Antibody replacements against a BON domain-containing protein

A lone tryptophan sits on one strand of the target, a BON domain-containing protein from Salinibacterium hongtaonis. The binder is an antibody Fv modelled against that strand and its neighbours.

Target sequence: MIDRGVERDSIVTSPLFEIVIKGTLSDPVAALLEGFRVTEVASGWTHLVGPIPDQARLQGILSVFSYLNIELVSVNPVTHP

Starting design: VH: EVQLQQSGAELVKPGASVKLSCTASGFTNIYYFMHWVKQRPEQGLEWIGRIFLPNGDTKYDPKFQGKATITADTSSNTAYLQLSSLTSEDTAVYYCARSPGMLYWGQGTTLTVSS VL: DIVLTQSQKFMSTSVGDRVSVTCKASQNIGDKLAWYQQKPGQSPKALIYSADVRISGVPDRFTGSGSGTDFTLTISNVQSEDLAEYFCQQNYNTPWTFGGGTKLEIK

The two are predicted to dock like this:
């Protein structure tokens, strides 16, 4: 195991990711994506931004999309401008 | 390094048309909106409209309908703003900005409409 | 159209102070408000989105707050490089609109 130290995991701000899906989010799905904010809904697609601190969170989000037949278009880190 | 590079300054006559460009580089995908924003000192910032790059769907502020046409070339990651029937009111700095929201901004293009 | 009102066009402050820039929306817009900084001769730079989420790389002395109609950007421990104009912007409904701006002057 990498010695992550408290600093690498607990004090580093979680990286933000942009998720693009087709369609709109239902209330139950929105609740499972706590920490995400809708930034734009247009052209039948939903754009979200939120933290994905680790791979387990990402896998959890992807599992929800798969279970609900939500079409994921992209997942990308939000780079510093 | 992510970047929005806008075309150079324009000096044009009233009644003409102009087409400004904005090219995105360093980004990993095409699933984004490009927005256009007009800035004049006394009028502040005005959102003109946006285009969704994959399918070209647009939305405009009604104030710019008939004045502005936003198009895109997805293969070159370039969005365009065409302004028609130019008047002195079109003299401004024009910015492109890219999603999420308007997080990334180009350097601006100065348009001067002068007789 | 949703009108965003920044009631103070100019504010003057000193290094180390705490200043608050306000923005009032003409209708409830939830948390769909962003803050931008524009330094003289530069493009706008995003600071805050969704009312209170700081963009990566923005100093934590910048804090957004509010929801509904009343929003505030607070700059604690103001620094000389914070000399800029600050704009709010809503993404609740098209057309997207901006506040009139607040120019922050550092003494």
């Amino acid at each position: 195991m990498i010695d992550r130290g408290v600093e690498r995991d607990s004090i580093v701000t979680s990286p933000l990711f942009e998720i693009v899906i087709k369609g709109t989010l239902s209330d139950p799905v929105a609740a499972l994506l706590e920490g995400f904010r809708v930034t734009e809904v247009a052209s039948g697609w939903t754009h979200l931004v939120g933290p994905i601190p680790d791979q387990a969170r990402l896998q959890g989000i992807l599992s929800v999309f798969s279970y609900l037949n939500i079409e994921l278009v992209s997942v990308n880190p939000v780079t510093h401008p | 390094e992510v970047q929005l590079q806008q075309s150079g300054a324009e000096l044009v006559k009233p009644g003409a048309s102009v087409k400004l460009s904005c090219t995105a580089s360093g980004f990993t995908n095409i699933y984004y909106f490009m927005h256009w924003v007009k800035q004049r000192p006394e009028q502040g910032l005005e959102w003109i409209g946006r285009i969704f790059l994959p399918n070209g769907d647009t939305k405009y502020d009604p104030k710019f309908q008939g004045k502005a046409t936003i198009t895109a070339d997805t293969s070159s990651n370039t969005a365009y703003l065409q302004l028609s029937s130019l008047t002195s009111e079109d003299t401004a700095v024009y910015y492109c900005a890219r999603s999420p929201g308007m997080l990334y901004w180009g350097q601006g293009t100065t348009l001067t409409v002068s007789s | 159209d949703i009108v965003l009102t920044q009631s103070q066009k100019f504010m003057s402050t000193s290094v180390g102070d705490r200043v608050s820039v306000t923005c009032k929306a003409s209708q409830n817009i939830g948390d769909k408000l962003a803050w931008y900084q524009q330094k003289p001769g530069q493009s706008p730079k995003a600071l805050i989105y969704s009312a209170d989420v700081r963009i990566s790389g923005v100093p934590d002395r910048f804090t957004g707050s509010g929801s509904g109609t009343d929003f505030t950007l607070t700059i604690s421990n103001v620094q000389s490089e914070d000399l800029a104009e600050y704009f709010c912007q809503q993404n609740y409904n098209t057309p997207w609109t901006f506040g009139g701006g607040t120019k922050l002057e550092i003494k």

Every structure and outcome here reflects a computed view of the interface, and none is a laboratory measurement. Numbering runs sequentially along each chain, not by an antibody scheme. Binder residues are marked heavy or light, and all others belong to the target. Each round starts from the parent, the best design so far.

Problem 1. Are heavy G101L and light V53F together a favourable change for predicted binding?

Solution. Yes, the pair is predicted to be favourable and is carried forward. In CDR-H3, heavy Gly101 only grazes Thr39, whereas leucine packs against it. In CDR-L2, light Val53 brushes Arg37, while phenylalanine reaches Leu16 and Pro51. Both larger hydrophobic side chains plausibly fill vacant space, though neither can be credited alone.

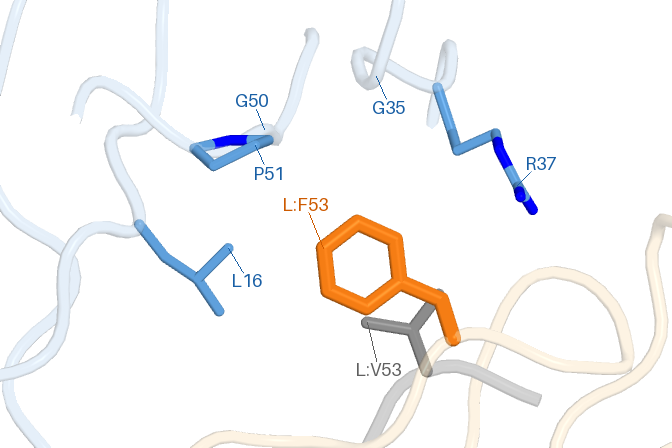
Light V53F is shown with the old side chain gray, the new one orange, and target residues including Leu16, Arg37 and Pro51 blue. Dashes in these pictures mark polar contacts in a single prediction; the text counts only contacts that most of the models share.

Problem 2. Claim: the variant with heavy N29Q and Y104W is a better predicted binder than the parent. Agree or disagree?

Solution. Disagree; it is predicted to bind worse. Heavy Asn29 in CDR-H1 rests against Asn76, but the longer glutamine only skims Glu18, Ser74 and Asn76. At heavy 104 in CDR-H3, tryptophan keeps tyrosine's hydrogen bond to the Thr79 backbone and its Pro81 contact, but no longer packs against Thr79. Light-chain bonds to Arg37 also disappear. Either replacement could be responsible.

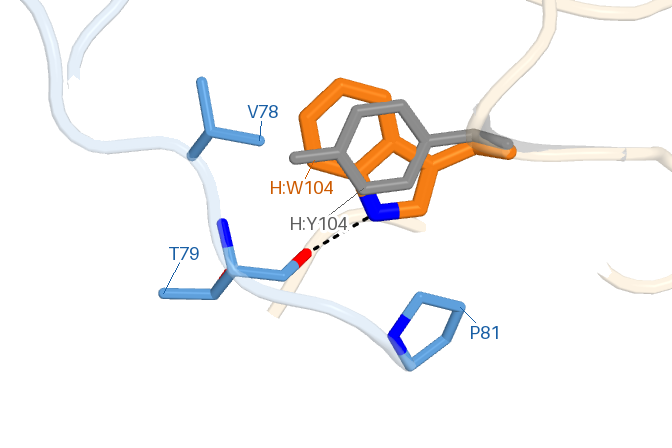
Heavy Y104W is shown by target Val78, Thr79 and Pro81, with the old binder laid onto the new pose.

Problem 3. Would heavy F33Y with Y104K be expected to disrupt binding?

Solution. Yes, predicted binding is severely disrupted. In the parent, heavy Phe33 in CDR-H1 lies against Glu40, Ala42 and His47, and heavy Tyr104 holds Thr79 and Pro81. The variant cannot be placed reliably, so its contacts are unknown. Lysine may be a poor substitute for a flat ring, or the added hydroxyl may crowd the strands.

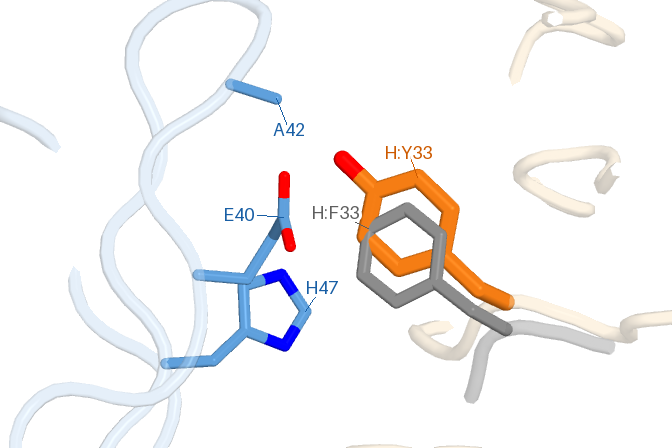
Heavy F33Y is shown with target Glu40, Ala42 and His47.

Problem 4. Claim: the variant with heavy Y31N and S99H is predicted to bind about as well as the parent. True or false?

Solution. False; it is predicted to bind far worse. The parent's heavy Tyr31 in CDR-H1 covers Trp45, Val73 and Ser74, and heavy Ser99 in CDR-H3 just reaches Glu18. No dependable pose emerges for the variant, so removing one ring cannot be weighed against adding another.

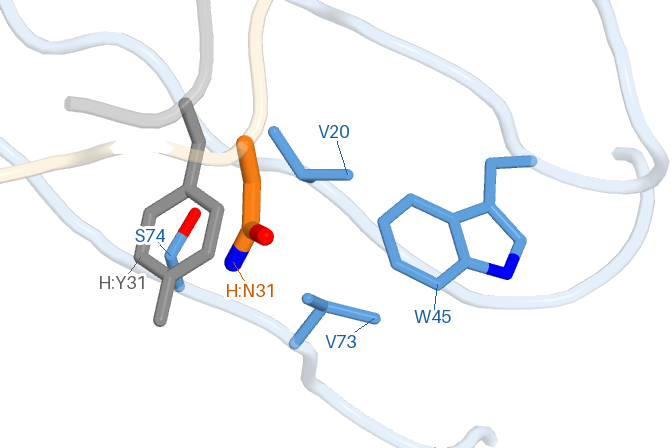
Heavy Y31N is shown with target Val20, Trp45, Val73 and Ser74.

Problem 5. Is the variant with heavy R50K and P100L a stronger predicted binder?

Solution. No, it is modelled as far weaker. Heavy Arg50 in CDR-H2 forms a salt bridge with Glu40, while heavy Pro100 in CDR-H3 nestles against Glu18, Val49 and Val78. The variant's placement is too uncertain to read. Lysine keeps the charge with less reach, and leucine removes proline's backbone constraint; either might matter.

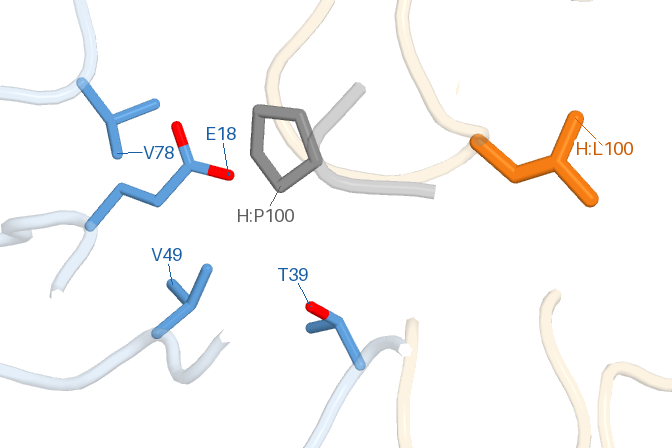
Heavy P100L is shown by target Glu18, Thr39, Val49 and Val78, with the variant laid onto the parent's pose.

Problem 6. Could you say whether heavy Y104F is favourable for predicted binding?

Solution. It is predicted to be unfavourable. Phenylalanine packs against Val78, Thr79 and Pro81, but without tyrosine's hydroxyl the hydrogen bond to the Thr79 backbone is gone. Heavy Leu103 also leaves Pro81, and light Phe53 trades Leu16 for Gly35. Ring packing alone appears insufficient here.

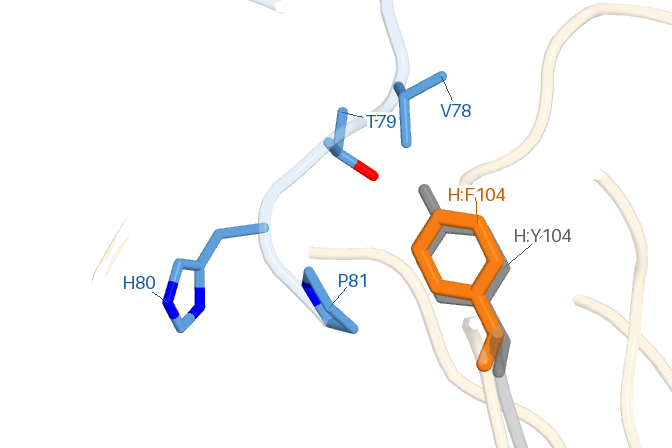
Heavy Y104F is shown with target Val78, Thr79, His80 and Pro81.

Problem 7. Claim: heavy F52Y gives a better predicted binder than the parent. Agree or disagree?

Solution. Agree; it is predicted to bind far better and becomes the parent. Heavy Phe52 in CDR-H2 lies against Trp45 and His47. Tyrosine keeps both contacts, adds Ala42 and hydrogen-bonds to His47, so its hydroxyl probably supplies a partner for that polar ring. Meanwhile Glu40 exchanges its salt bridge with heavy Arg50 for a hydrogen bond with heavy His35, and light Ser50 loses its bond to Arg37.

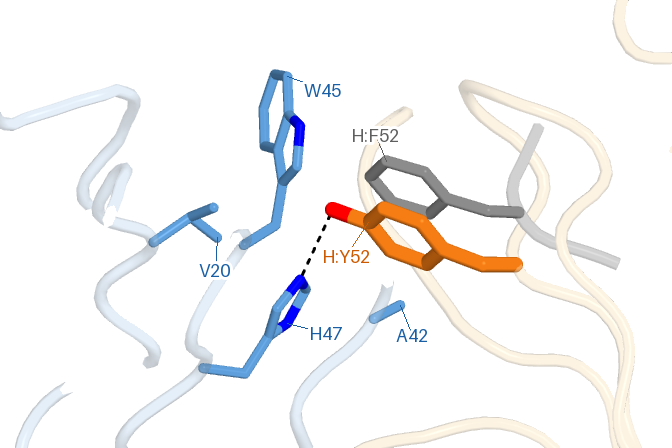
Heavy F52Y is shown with target Val20, Ala42, Trp45 and His47.

Problem 8. Would light D31E be expected to disrupt binding?

Solution. No, predicted binding looks undisturbed, and the parent stays. Either acid at this CDR-L1 position forms a salt bridge with Arg37. The longer glutamate adds some packing against that flexible side chain, with no evident benefit.

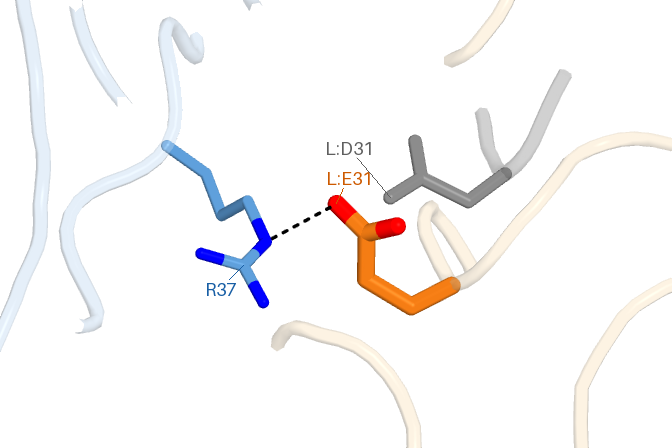
Light D31E is shown with target Arg37.

Problem 9. Claim: the variant with heavy F33H and N55W roughly matches the parent in predicted binding. True or false?

Solution. True, they are modelled as about equal, so the parent stays. Histidine at heavy 33 swaps packing against Glu40, Val41, Ala42 and His47 for a hydrogen bond to Glu40. Heavy Asn55 in CDR-H2 hardly meets Ala42 and Ser43, whereas tryptophan leans on Ser43 and Trp45. The pose shifts, and heavy His35 and light Trp96 release Glu40. Gains and losses may cancel.

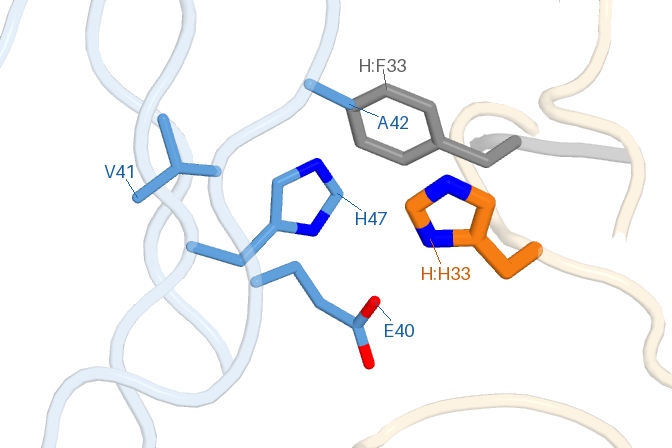
Heavy F33H is shown with target Glu40, Val41, Ala42 and His47.

Problem 10. Is the heavy L103I variant a stronger predicted binder?

Solution. No, it is expected to bind about as well and is not kept. Leucine and isoleucine at this CDR-H3 position both merely graze Val78, so moving the branch probably changes little.

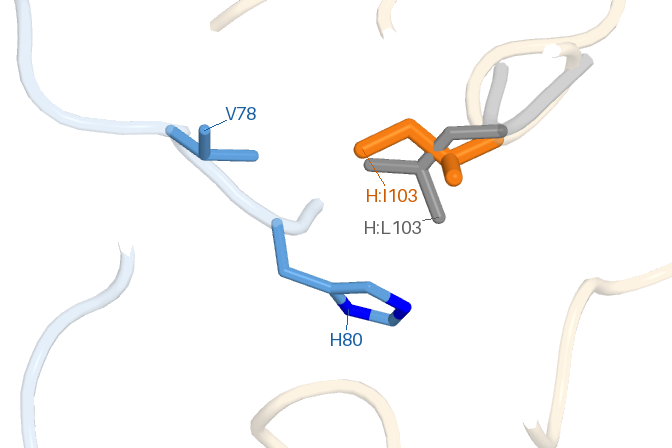
Heavy L103I is shown with target Val78 and His80.

Problem 11. Is heavy N29F a favourable change for predicted binding?

Solution. No, it is predicted to be strongly unfavourable. Asparagine rests against Asn76, while phenylalanine finds no lasting target contact. Light Lys32 loses a salt bridge with Asp27, and new heavy-chain contacts with Glu40 and Ser43 do not compensate. A bulky nonpolar ring seems ill suited to this polar patch.

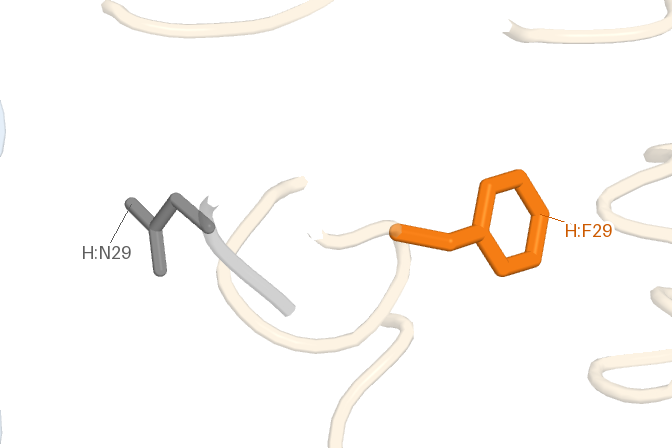
Heavy N29F is shown with the old binder laid onto the new pose and no target residue near enough to draw.

Problem 12. Claim: heavy L103T with light I55L improves predicted binding over the parent. Agree or disagree?

Solution. Disagree; the prediction is about equal, and neither is kept. Threonine at heavy 103 packs against Pro81, where leucine only brushes Val78. In CDR-L2, light Ile55 lies against His80, but its replacement just skims Leu16. One peripheral contact seems to be traded for another. The light Lys32 bridge to Asp27 vanishes here too, so its loss alone is unlikely to explain round 11.

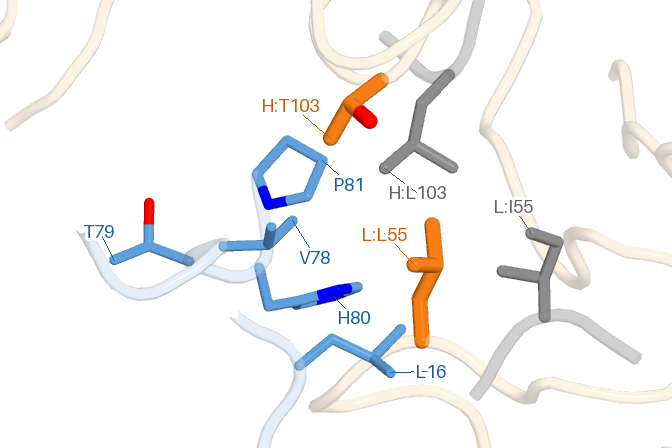
Heavy L103T and light I55L are shown with target Leu16, Val78, Thr79, His80 and Pro81.

Problem 13. Would heavy Y31N with N55D be expected to disrupt binding?

Solution. No, the pair enhances predicted binding and is carried forward. Heavy 31 gives up packing against Val20, Trp45 and Val73 for a hydrogen bond to Ser74. Heavy 55 goes from a glancing contact to a hydrogen bond with Ser43, taking over from heavy Asp57. Heavy Asn29 gains a bond to Asn76, and heavy Pro54 settles against Trp45.

Short polar side chains plausibly suit the two serines, though neither replacement is isolated. Heavy Y31N also appears in round 4, so that result may reflect heavy S99H or the different parent.

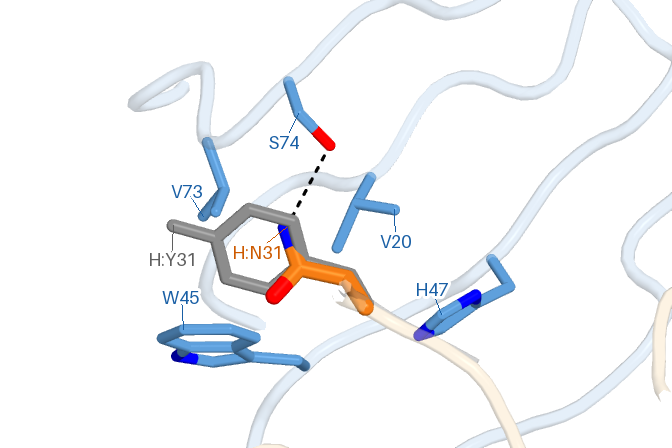
Heavy Y31N is shown with target Val20, Trp45, His47, Val73 and Ser74.

Problem 14. Claim: heavy L101G with Y104V leaves predicted binding about equal to the parent's. True or false?

Solution. False; the variant is predicted to bind far worse. Heavy Leu101 packs against Thr39 and Glu40 and bonds to Glu40 through its backbone, while glycine scarcely reaches Glu40. Valine at heavy 104 keeps none of tyrosine's hold on Thr79 and Pro81. The pose shifts, and heavy Asn29 loses Glu18 and Asn76. Shrinking both side chains probably leaves CDR-H3 poorly supported.

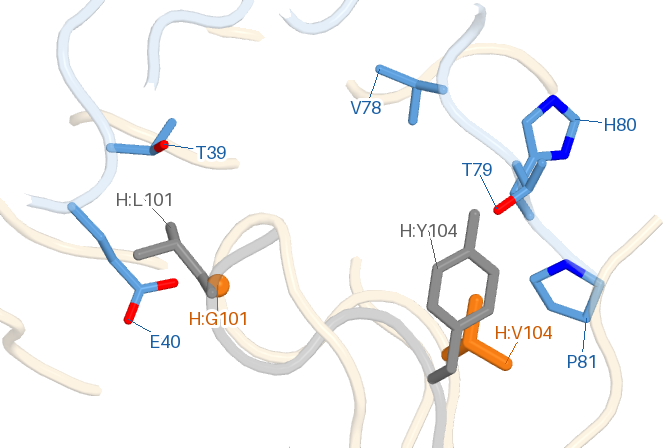
Heavy Y104V and L101G are shown with target residues including Thr39, Glu40, Thr79 and Pro81.

Problem 15. Is the variant with heavy P100N and light N91E a stronger predicted binder?

Solution. No, it is modelled as far weaker. Asparagine at heavy 100 hydrogen-bonds to Glu18 and Thr39 but abandons proline's packing against Val49 and Val78. In CDR-L3, light Asn91 grazes Thr39, whereas glutamate has no stable target partner. The pose moves, breaking bonds from heavy Asn29, Asn31 and His35. As in round 5, losing the rigid proline may matter, but a second replacement clouds the inference.

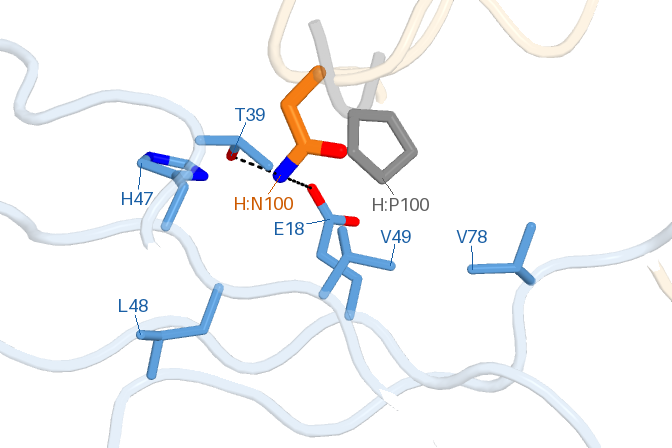
Heavy P100N is shown with target residues including Glu18, Thr39, Val49 and Val78.

Problem 16. Could you say whether heavy L101F is favourable for predicted binding?

Solution. It is predicted to be neutral, so the parent stays. Phenylalanine only skims Thr39 and Glu40, losing leucine's packing and backbone bond. The light chain loses polar bonds to Arg37, but light Phe53 now packs there, and light Tyr49 meets Leu16 and Val49. That new packing may offset the losses.

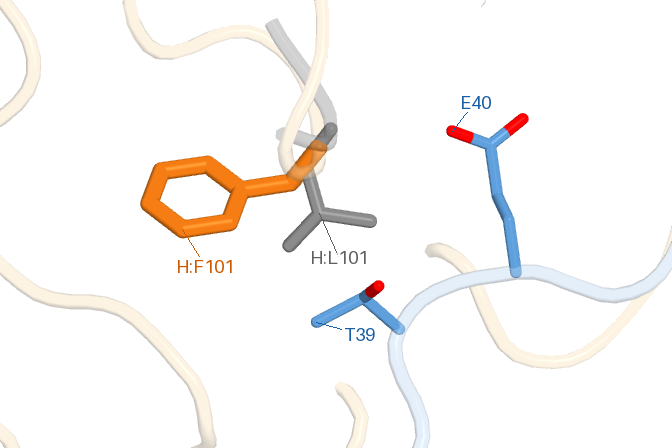
Heavy L101F is shown with target Thr39 and Glu40.

The best design overall comes from round 13 and is predicted to bind far better than the start, with a confidently modelled interface. It carries heavy Y31N, F52Y, N55D and G101L, plus light V53F.

Final design: VH: EVQLQQSGAELVKPGASVKLSCTASGFTNINYFMHWVKQRPEQGLEWIGRIYLPDGDTKYDPKFQGKATITADTSSNTAYLQLSSLTSEDTAVYYCARSPLMLYWGQGTTLTVSS VL: DIVLTQSQKFMSTSVGDRVSVTCKASQNIGDKLAWYQQKPGQSPKALIYSADFRISGVPDRFTGSGSGTDFTLTISNVQSEDLAEYFCQQNYNTPWTFGGGTKLEIK

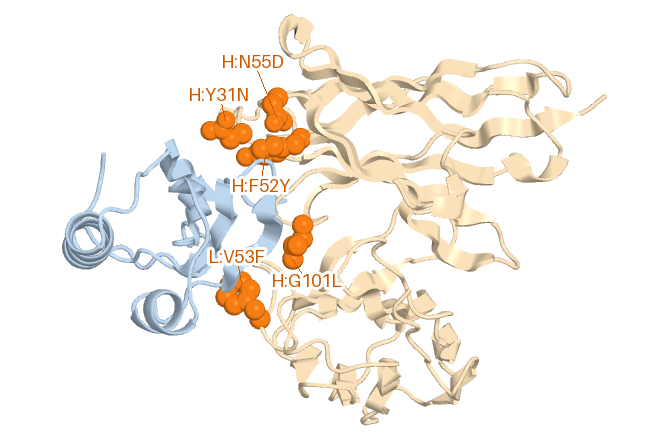
The whole final complex is shown with the target pale blue, the binder pale orange and side chains that differ from the start as orange spheres.

The predictions favour tyrosine at heavy 52, against Trp45 and His47, and at heavy 104, against Thr79 and Pro81. Single replacements support having both ring and hydroxyl at each. They also favour a small polar asparagine at heavy 29, beside Glu18 and Asn76. With less certainty, since the evidence comes from pairs, they favour short hydrogen-bonding residues at heavy 31 and 55, proline at heavy 100, and hydrophobic bulk at heavy 101 and light 53. Light 31 accepts either acid, and heavy 103 tolerates modest change.

The changes to avoid, by these predictions, are a bulky nonpolar ring at heavy 29, loss of the tyrosine at heavy 104 and, more tentatively, loss of the proline at heavy 100 or a return to glycine at heavy 101.